Client: The target is a DUF1508 domain-containing protein: MSVVLTIKESRHGLWRICSGPDVLFDRLRFAHAIRLGRGLAREEHDSSGAAARVEMICNDFSIPLVQYAETPRPRVAVAS

The starting antibody Fv, numbered sequentially along each chain, is: VH: QVQLQESGPGLVKPSETLSLTCTVSGFSVGGYFWHWVRQAPGKGLEWLGVIGGNVYEFYNTPFTSRLTISVDTSKNQFSLKLSSVTAADTAVYYCARLGPLRGSHWGQGTLVTVSS VL: EIVLTQSPDFQSVTPKEKVTITCRASQSVINVLHWYQQKPDQSPKLLIKHASQLLSGIPSRFSGSGSGTDFTLTINSLEAEDAATYYCQQTVGYYFTFGQGTKLEIK

Structure prediction before any mutation:
């Protein structure tokens, strides 16, 4: 499953991080929102190998901040 | 699957430093958002703090002067140090991964008693 | 700091009854509120995330609702195994907080 996190301003000077319709964090200062969003995407990718990315939303523009491609799954021989 | 296990002394003398280690398996500790939570006997859960991303750490306000959380990537562990303990610090201490995307993972907890 | 106040602190209930536990936040947490179950001598277990999203493997008799400052955990047709302490938790900001807990016992 791919994960797309969005970071957008929810109030003057405060930011939120969403995964689709779900608000994960709100009331973050900008620098913290960026670090936290990048960390969440990395954590999801490291845990599952899934594609993950972070986009920042500014005035209806989407700005990519980080992107992790899906990690190919190694084939595992199953003993009988 | 992520597994967490607390370790450390079960008895600490007043005024000394409480030290606990959480050993993480199934996932790199260099991942993000490792928490400590405690629960005094018969009481509720109290969030202590979080560490992640090498630059991201926050402590619950009452603990900012006494609490340090740190990460040791070579041992895949993260740790808690709480200085100047009193009997009020007697509790079960849990290490946890409380990520918003993947649910929560908790250690089994370790009781630390602060007593002379 | 966001304070979460649960009600009631304690409730003794008969099996098969409907149980309602409330959590009130001192300021809006949107829907970034989660419910945990803790049985004696066990670690907390996440039941519901984001007010109403039931975790995989949790019985459907558990449900959650609410947004903003007022939230409810409901157990339809209580089972004996549901005797536990329940906590709400908010994670909307930098600092997480838990409610004080609601202990349920079976009559």

Consultant: All structures and binding effects here are computed predictions, not experimental measurements.

Client: What does heavy-chain Y32R + heavy-chain G103D + light-chain I30N do?

Consultant: Predicted binding is weaker, so the parent sequence stays. In it, heavy-chain Y32 rests against target E43, light-chain I30 lies on target V23 and D26, and heavy-chain G103 has no steady partner. The mutant cannot be placed reliably on the target, so its contacts are unknown and no single edit can be blamed.

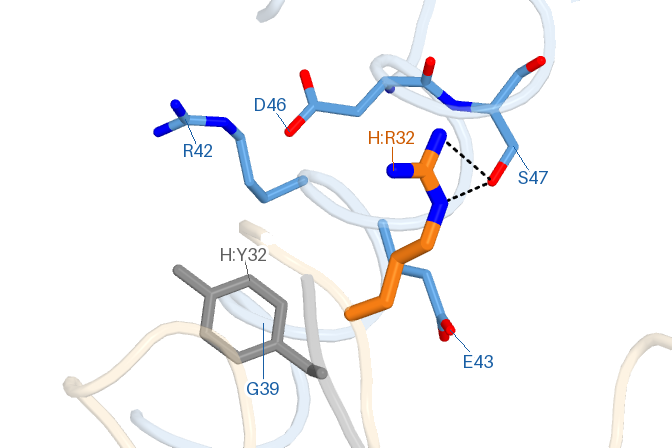
Heavy-chain Y32R near target E43, D46 and S47, with the old side chain gray, the new one orange and target residues blue. Dashes in these pictures mark polar contacts in a single prediction; some don't hold up in repeat predictions, and the text doesn't count them.

Client: And heavy-chain Y56W + heavy-chain R97L + light-chain Q53Y?

Consultant: The predicted effect is strongly negative, and the edits are dropped. Heavy-chain R97 forms a salt bridge with target E43 and a hydrogen bond to S47, which a leucine side chain cannot do. That may matter, but heavy-chain Y56 on target L36 and light-chain Q53 near target D22 also change, and the mutant's placement is uncertain.

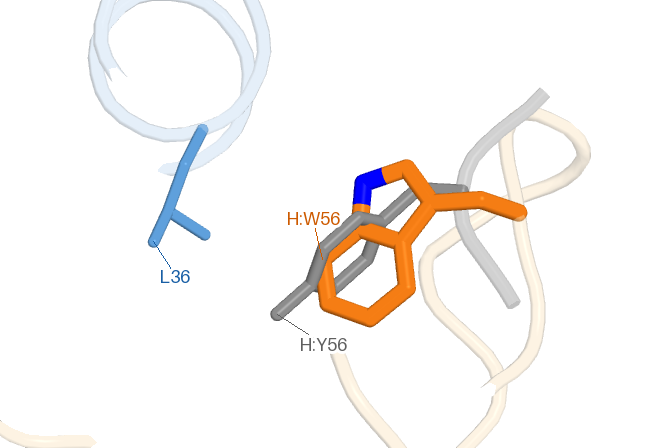
Heavy-chain Y56W beside target L36.

Client: What about light-chain I30L alone?

Consultant: Predicted binding is stronger, and this becomes the parent sequence. Leucine touches target V23 and D26 just as isoleucine does. Its different branching may fit better, but the contacts do not explain the gain.

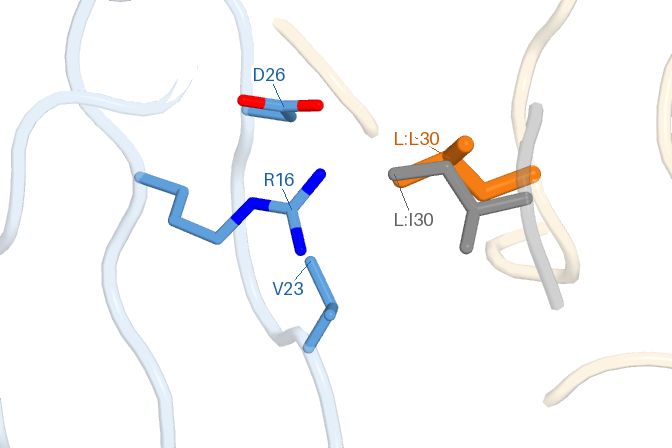
Light-chain I30L with target R16, V23 and D26.

Client: How does heavy-chain P100Y fare?

Consultant: Predicted binding is far weaker, so proline stays. This CDR-H3 residue nestles against the hydrophobic target residues L24, F25 and L40. The mutant has no dependable bound structure; tyrosine is probably too bulky here, or alters the loop's shape.

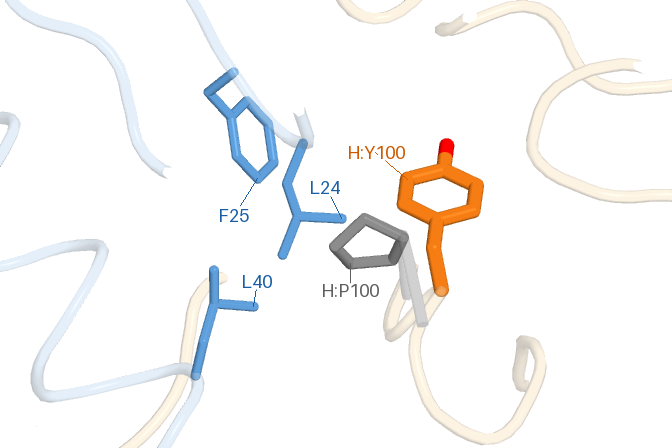
Heavy-chain P100Y with target L24, F25 and L40.

Client: What happens with heavy-chain R97D + light-chain V92K?

Consultant: The pair has a large negative predicted effect and is discarded. In the parent sequence, heavy-chain R97 pairs with target E43, and light-chain V92 makes a backbone hydrogen bond with target D26. Aspartate could repel E43, but the edits are not separated and the new contacts are unresolved.

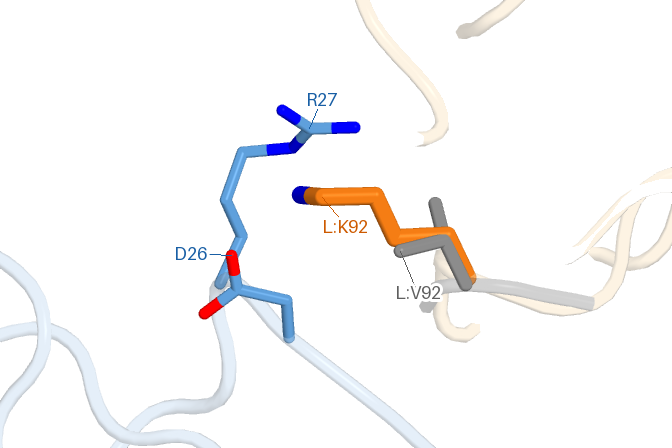
Light-chain V92K, overlaid on the parent sequence's pose, with target D26 and R27.

Client: And heavy-chain N54D + light-chain G93E?

Consultant: The predicted effect is positive, and both are kept. Light-chain G93 only grazes the target, whereas glutamate lies against target R27 and forms a salt bridge. Heavy-chain position 54 goes from no steady contact to brushing target R42. Matching charges plausibly helps, although light-chain Y94 loses a hydrogen bond to target H32.

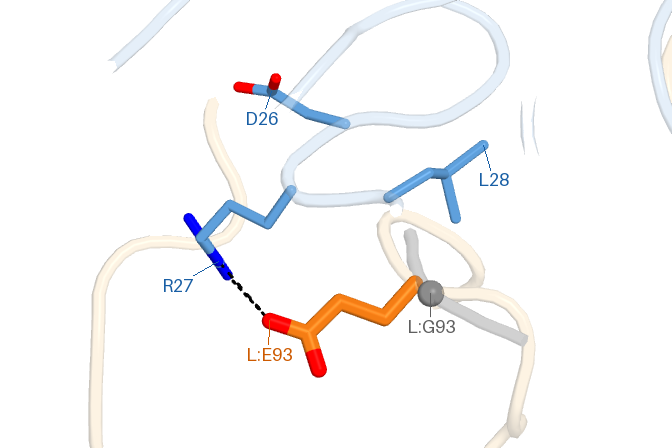
Light-chain G93E with target D26, R27 and L28.

Client: What about heavy-chain Y32R + heavy-chain G53P + light-chain Q53R?

Consultant: Predicted binding is stronger, so all three join the parent sequence. Light-chain R53 turns a glancing contact with target D22 into a salt bridge, and heavy-chain P53 newly covers target G39. Heavy-chain R32 keeps tyrosine's contacts with target E43 and D46 and hydrogen-bonds to S47. Y32R also appears in the first mutant, so a losing combination need not condemn each member.

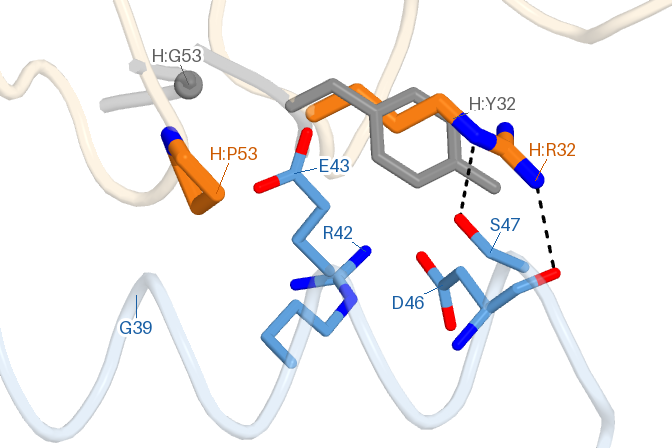
Heavy-chain Y32R + G53P with target G39, E43, D46 and S47.

Client: What comes of heavy-chain R97H + heavy-chain L101H + light-chain V92F?

Consultant: Predicted binding is about the same, and the parent sequence stands. Heavy-chain H97 replaces the salt bridge to target E43 with a hydrogen bond, while heavy-chain H101 leaves target L24 and hydrogen-bonds to E44. Light-chain F92 keeps the backbone bond and adds packing against target D26 and R27. Gains and losses may cancel.

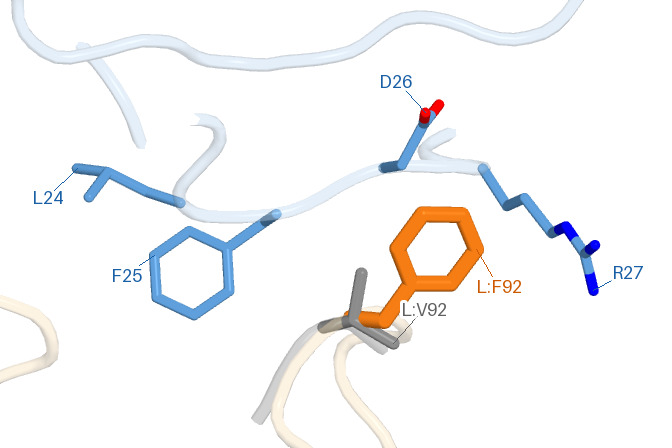
Light-chain V92F with target F25, D26 and R27.

Client: And heavy-chain F27R + heavy-chain L101M?

Consultant: The predicted effect is neutral, so neither is kept. Either residue at heavy-chain position 27 only skims target S47. Methionine retains leucine's contacts with target L24 and E44 and also reaches L5 and S19, but the wider reach brings no evident benefit in this pair.

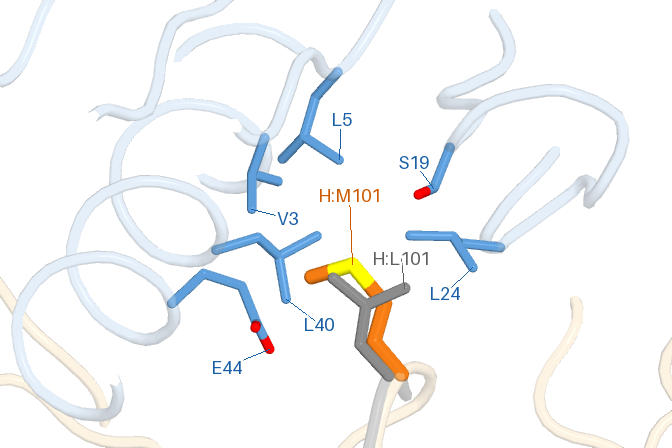
Heavy-chain L101M with target L5, S19, L24 and E44.

Client: How about heavy-chain G31S + heavy-chain P100A + light-chain E93S?

Consultant: Predicted binding hardly moves, and the parent sequence is retained. Heavy-chain S31 adds hydrogen bonds to target R42 and D46, while light-chain S93 gives up the salt bridge to target R27. Heavy-chain A100 still touches target F25 but loses L24 and L40. In this combination at least, a small residue seems tolerable in place of the proline.

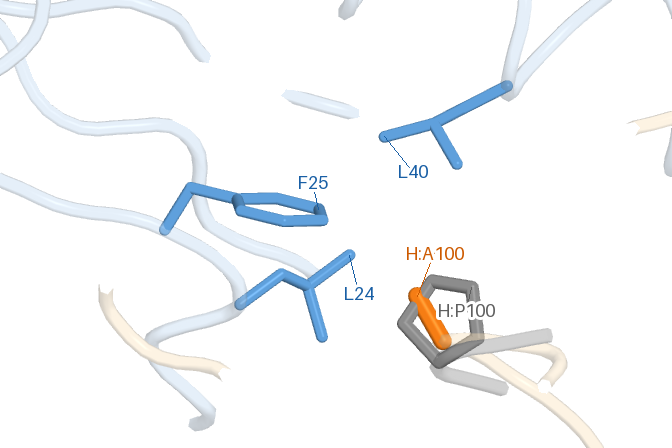
Heavy-chain P100A with target L24, F25 and L40.

Client: What does light-chain Q27E + light-chain Y94M do?

Consultant: It leaves predicted binding essentially unchanged and is not adopted. The glutamate, like the glutamine, only brushes target R27, so a nearby opposite charge does not guarantee a salt bridge. Methionine preserves tyrosine's packing against target F25 and L36 but loses H32.

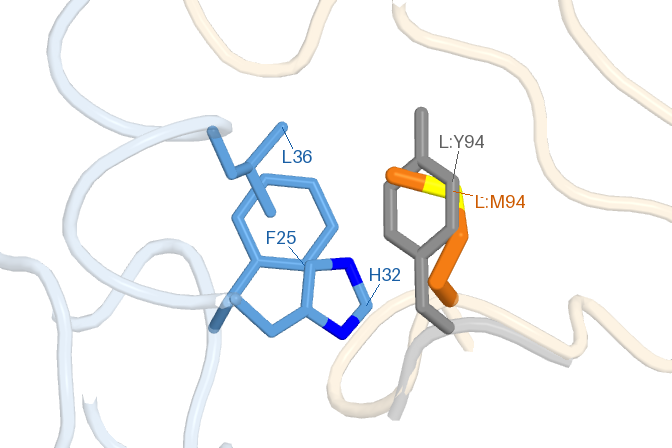
Light-chain Y94M with target F25, H32 and L36.

Client: And heavy-chain F27T + light-chain V92H?

Consultant: There is no clear predicted effect, so the parent sequence stays. Threonine sheds a marginal contact with target S47. Histidine keeps the backbone bond to target D26, adds further hydrogen bonding there and leans on D26 and R27. The extra contacts yield no apparent advantage.

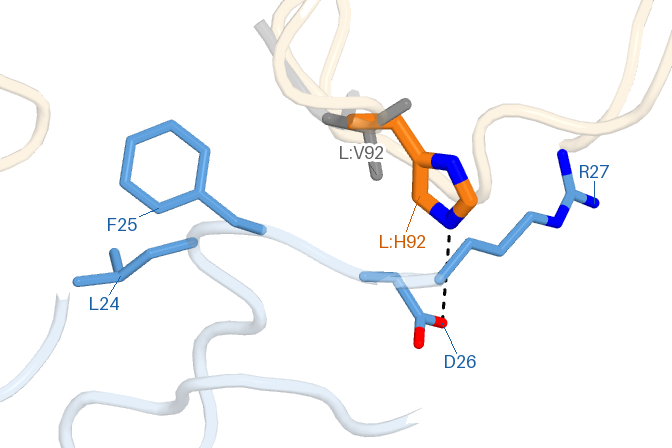
Light-chain V92H with target F25, D26 and R27.

Client: What about heavy-chain F58Y + heavy-chain L98F + heavy-chain G99R?

Consultant: This mutant has stronger predicted binding and becomes the parent sequence. Arginine forms a salt bridge with target E44, where glycine has no steady contact. Tyrosine rests on target H32 as phenylalanine does, and heavy-chain position 98 still has no regular partner. The new charge pair is the likeliest explanation, though no mutant isolates it.

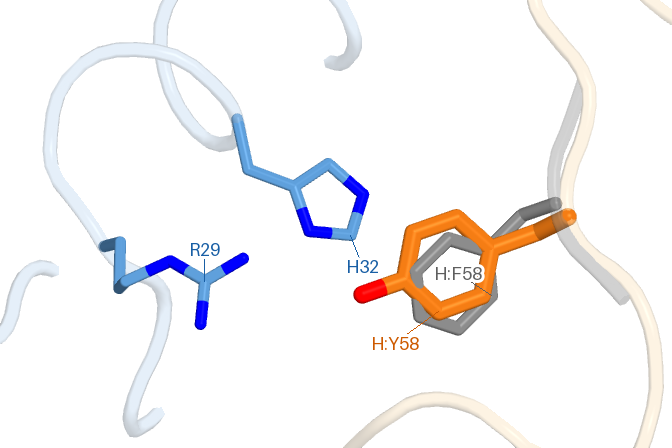
Heavy-chain F58Y with target R29 and H32.

Client: How does heavy-chain L101D + light-chain V92E fare?

Consultant: The predicted effect is negative, and both are dropped. Light-chain E92 gains a salt bridge to target R27 but sits close to the like-charged D26. Heavy-chain D101 hydrogen-bonds to target S19 but loses leucine's contact with E44, and heavy-chain P100 comes off target L24 and L40. Repulsion and disturbed hydrophobic packing could each contribute.

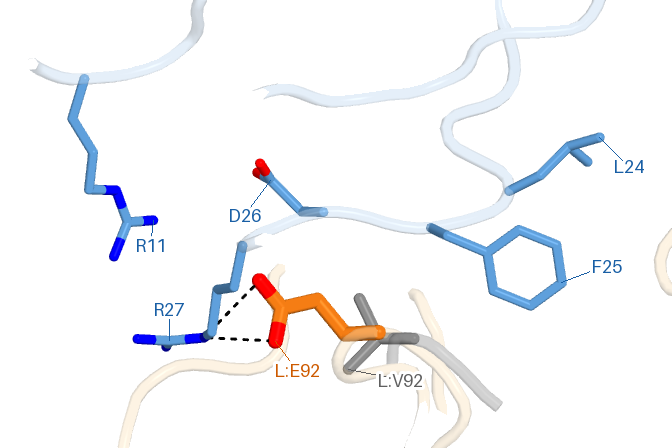
Light-chain V92E with target F25, D26 and R27.

Client: And heavy-chain G31S + light-chain E93S, with the proline left in place?

Consultant: Predicted binding is roughly level, so nothing is carried forward. Heavy-chain S31 again hydrogen-bonds to target R42 and D46, which glycine scarcely reaches, and light-chain S93 again forfeits the salt bridge to target R27. One change may offset the other.

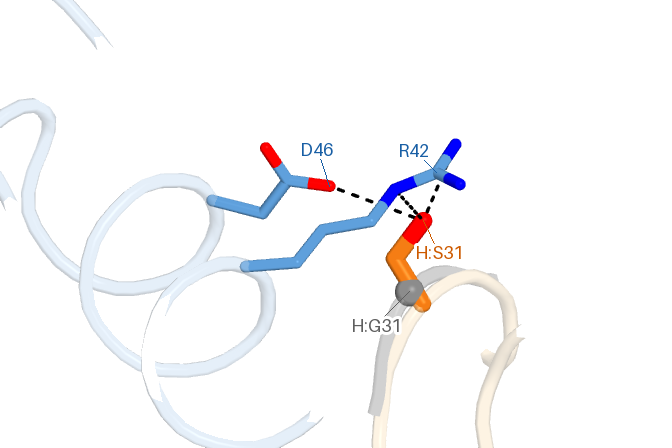
Heavy-chain G31S with target R42 and D46.

Client: What happens with heavy-chain R97N + light-chain F96W?

Consultant: The predicted effect is neutral, and the parent sequence holds. Asparagine hydrogen-bonds to target E43 in place of arginine's salt bridge, and tryptophan loses phenylalanine's contact with target F25. New hydrogen bonds from heavy-chain Y58 to target H32 and R35 may compensate. As with histidine earlier, a hydrogen-bond donor seems acceptable at heavy-chain position 97.

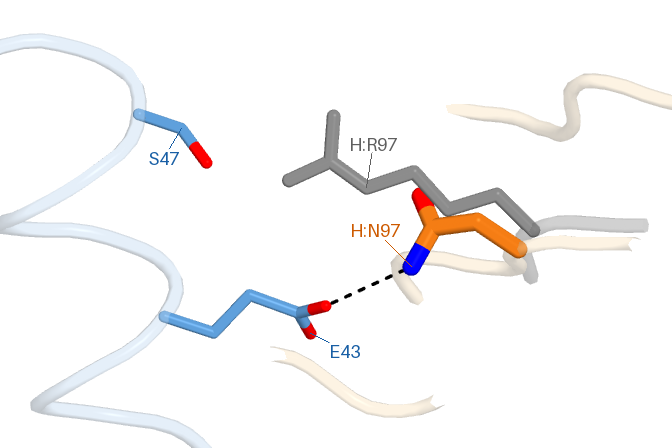
Heavy-chain R97N with target E43 and S47.

Client: How about heavy-chain G31L + heavy-chain Y58T?

Consultant: Little changes in predicted binding, and neither is kept. Leucine settles against target R42 and D46, which glycine only grazes, while threonine loses the aromatic ring's contact with target H32. Heavy-chain R32 also gains a salt bridge to target D46. This looks like an even trade.

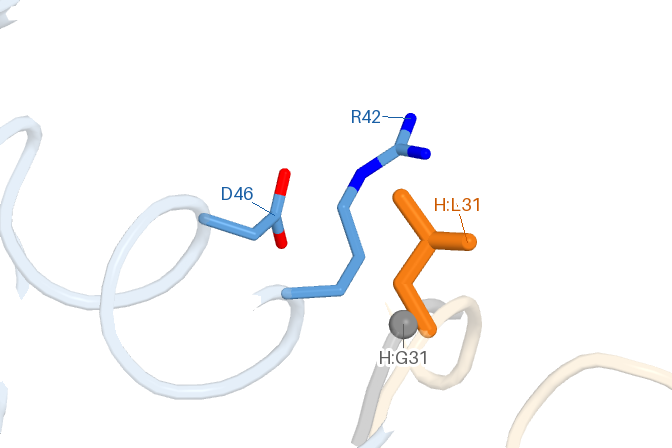
Heavy-chain G31L with target R42 and D46.

Client: And heavy-chain Y56H + heavy-chain R99K?

Consultant: Predicted binding is weaker, so the parent sequence stays. Tyrosine hydrogen-bonds to target H32 and lies across H32, R35 and L36, whereas histidine reaches only R35. Lysine preserves the salt bridge to target E44, which points to the lost tyrosine as the likelier cause without proving it.

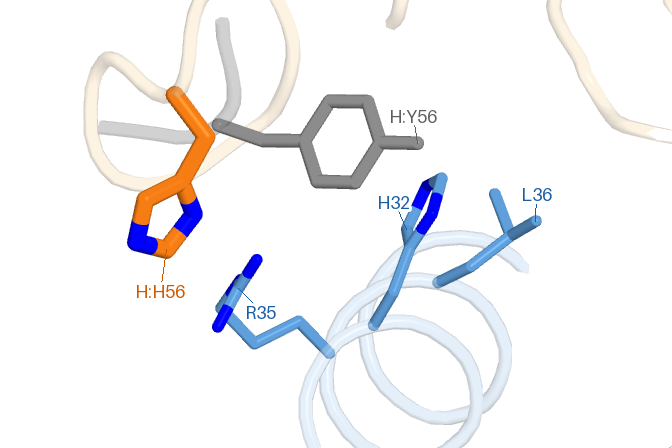
Heavy-chain Y56H with target H32, R35 and L36.

Client: Which design is best overall?

Consultant: The current parent sequence, whose predicted binding is far stronger than the starting design's and whose interface is modelled with confidence. It carries heavy-chain Y32R + G53P + N54D + F58Y + L98F + G99R and light-chain I30L + Q53R + G93E.

Its sequence is: VH: QVQLQESGPGLVKPSETLSLTCTVSGFSVGGRFWHWVRQAPGKGLEWLGVIGPDVYEYYNTPFTSRLTISVDTSKNQFSLKLSSVTAADTAVYYCARFRPLRGSHWGQGTLVTVSS VL: EIVLTQSPDFQSVTPKEKVTITCRASQSVLNVLHWYQQKPDQSPKLLIKHASRLLSGIPSRFSGSGSGTDFTLTINSLEAEDAATYYCQQTVEYYFTFGQGTKLEIK

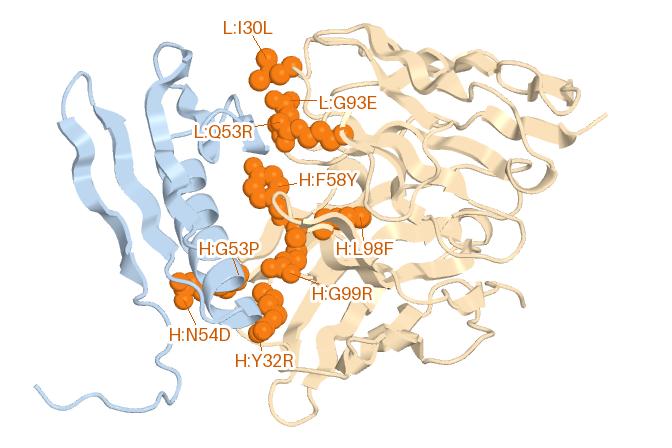
The whole final complex, with the target pale blue, the binder pale orange and side chains that differ from the start as orange spheres.

Client: What does this target want from a binder?

Consultant: The predictions favor a hydrophobic center ringed by complementary charges. Heavy-chain F33, P100 and L101, with light-chain Y94 and F96, cover target L24, F25, L36 and L40. Heavy-chain position 100 seems to need a compact side chain, while heavy-chain 101 and light-chain 94 appear to accept methionine. Tyrosine suits heavy-chain position 56, along the target helix at H32, R35 and L36. Leucine at light-chain position 30, against target V23 and D26, is the only predicted gain traced to a single edit.

Around that center, the favored design sets heavy-chain R97 against target E43, heavy-chain R99 and R102 against target E44, and light-chain R53 against target D22. Its acidic heavy-chain D54 and light-chain E93 meet target R42 and R27, respectively. Light-chain position 92 holds target D26 through its backbone, which may be why valine, phenylalanine and histidine all fit.

The predictions argue most directly against tyrosine at heavy-chain position 100. With less certainty, because the edits come in combinations, they disfavor leucine or aspartate at heavy-chain 97, replacing heavy-chain Y56, aspartate at heavy-chain 101, and lysine or glutamate at light-chain 92.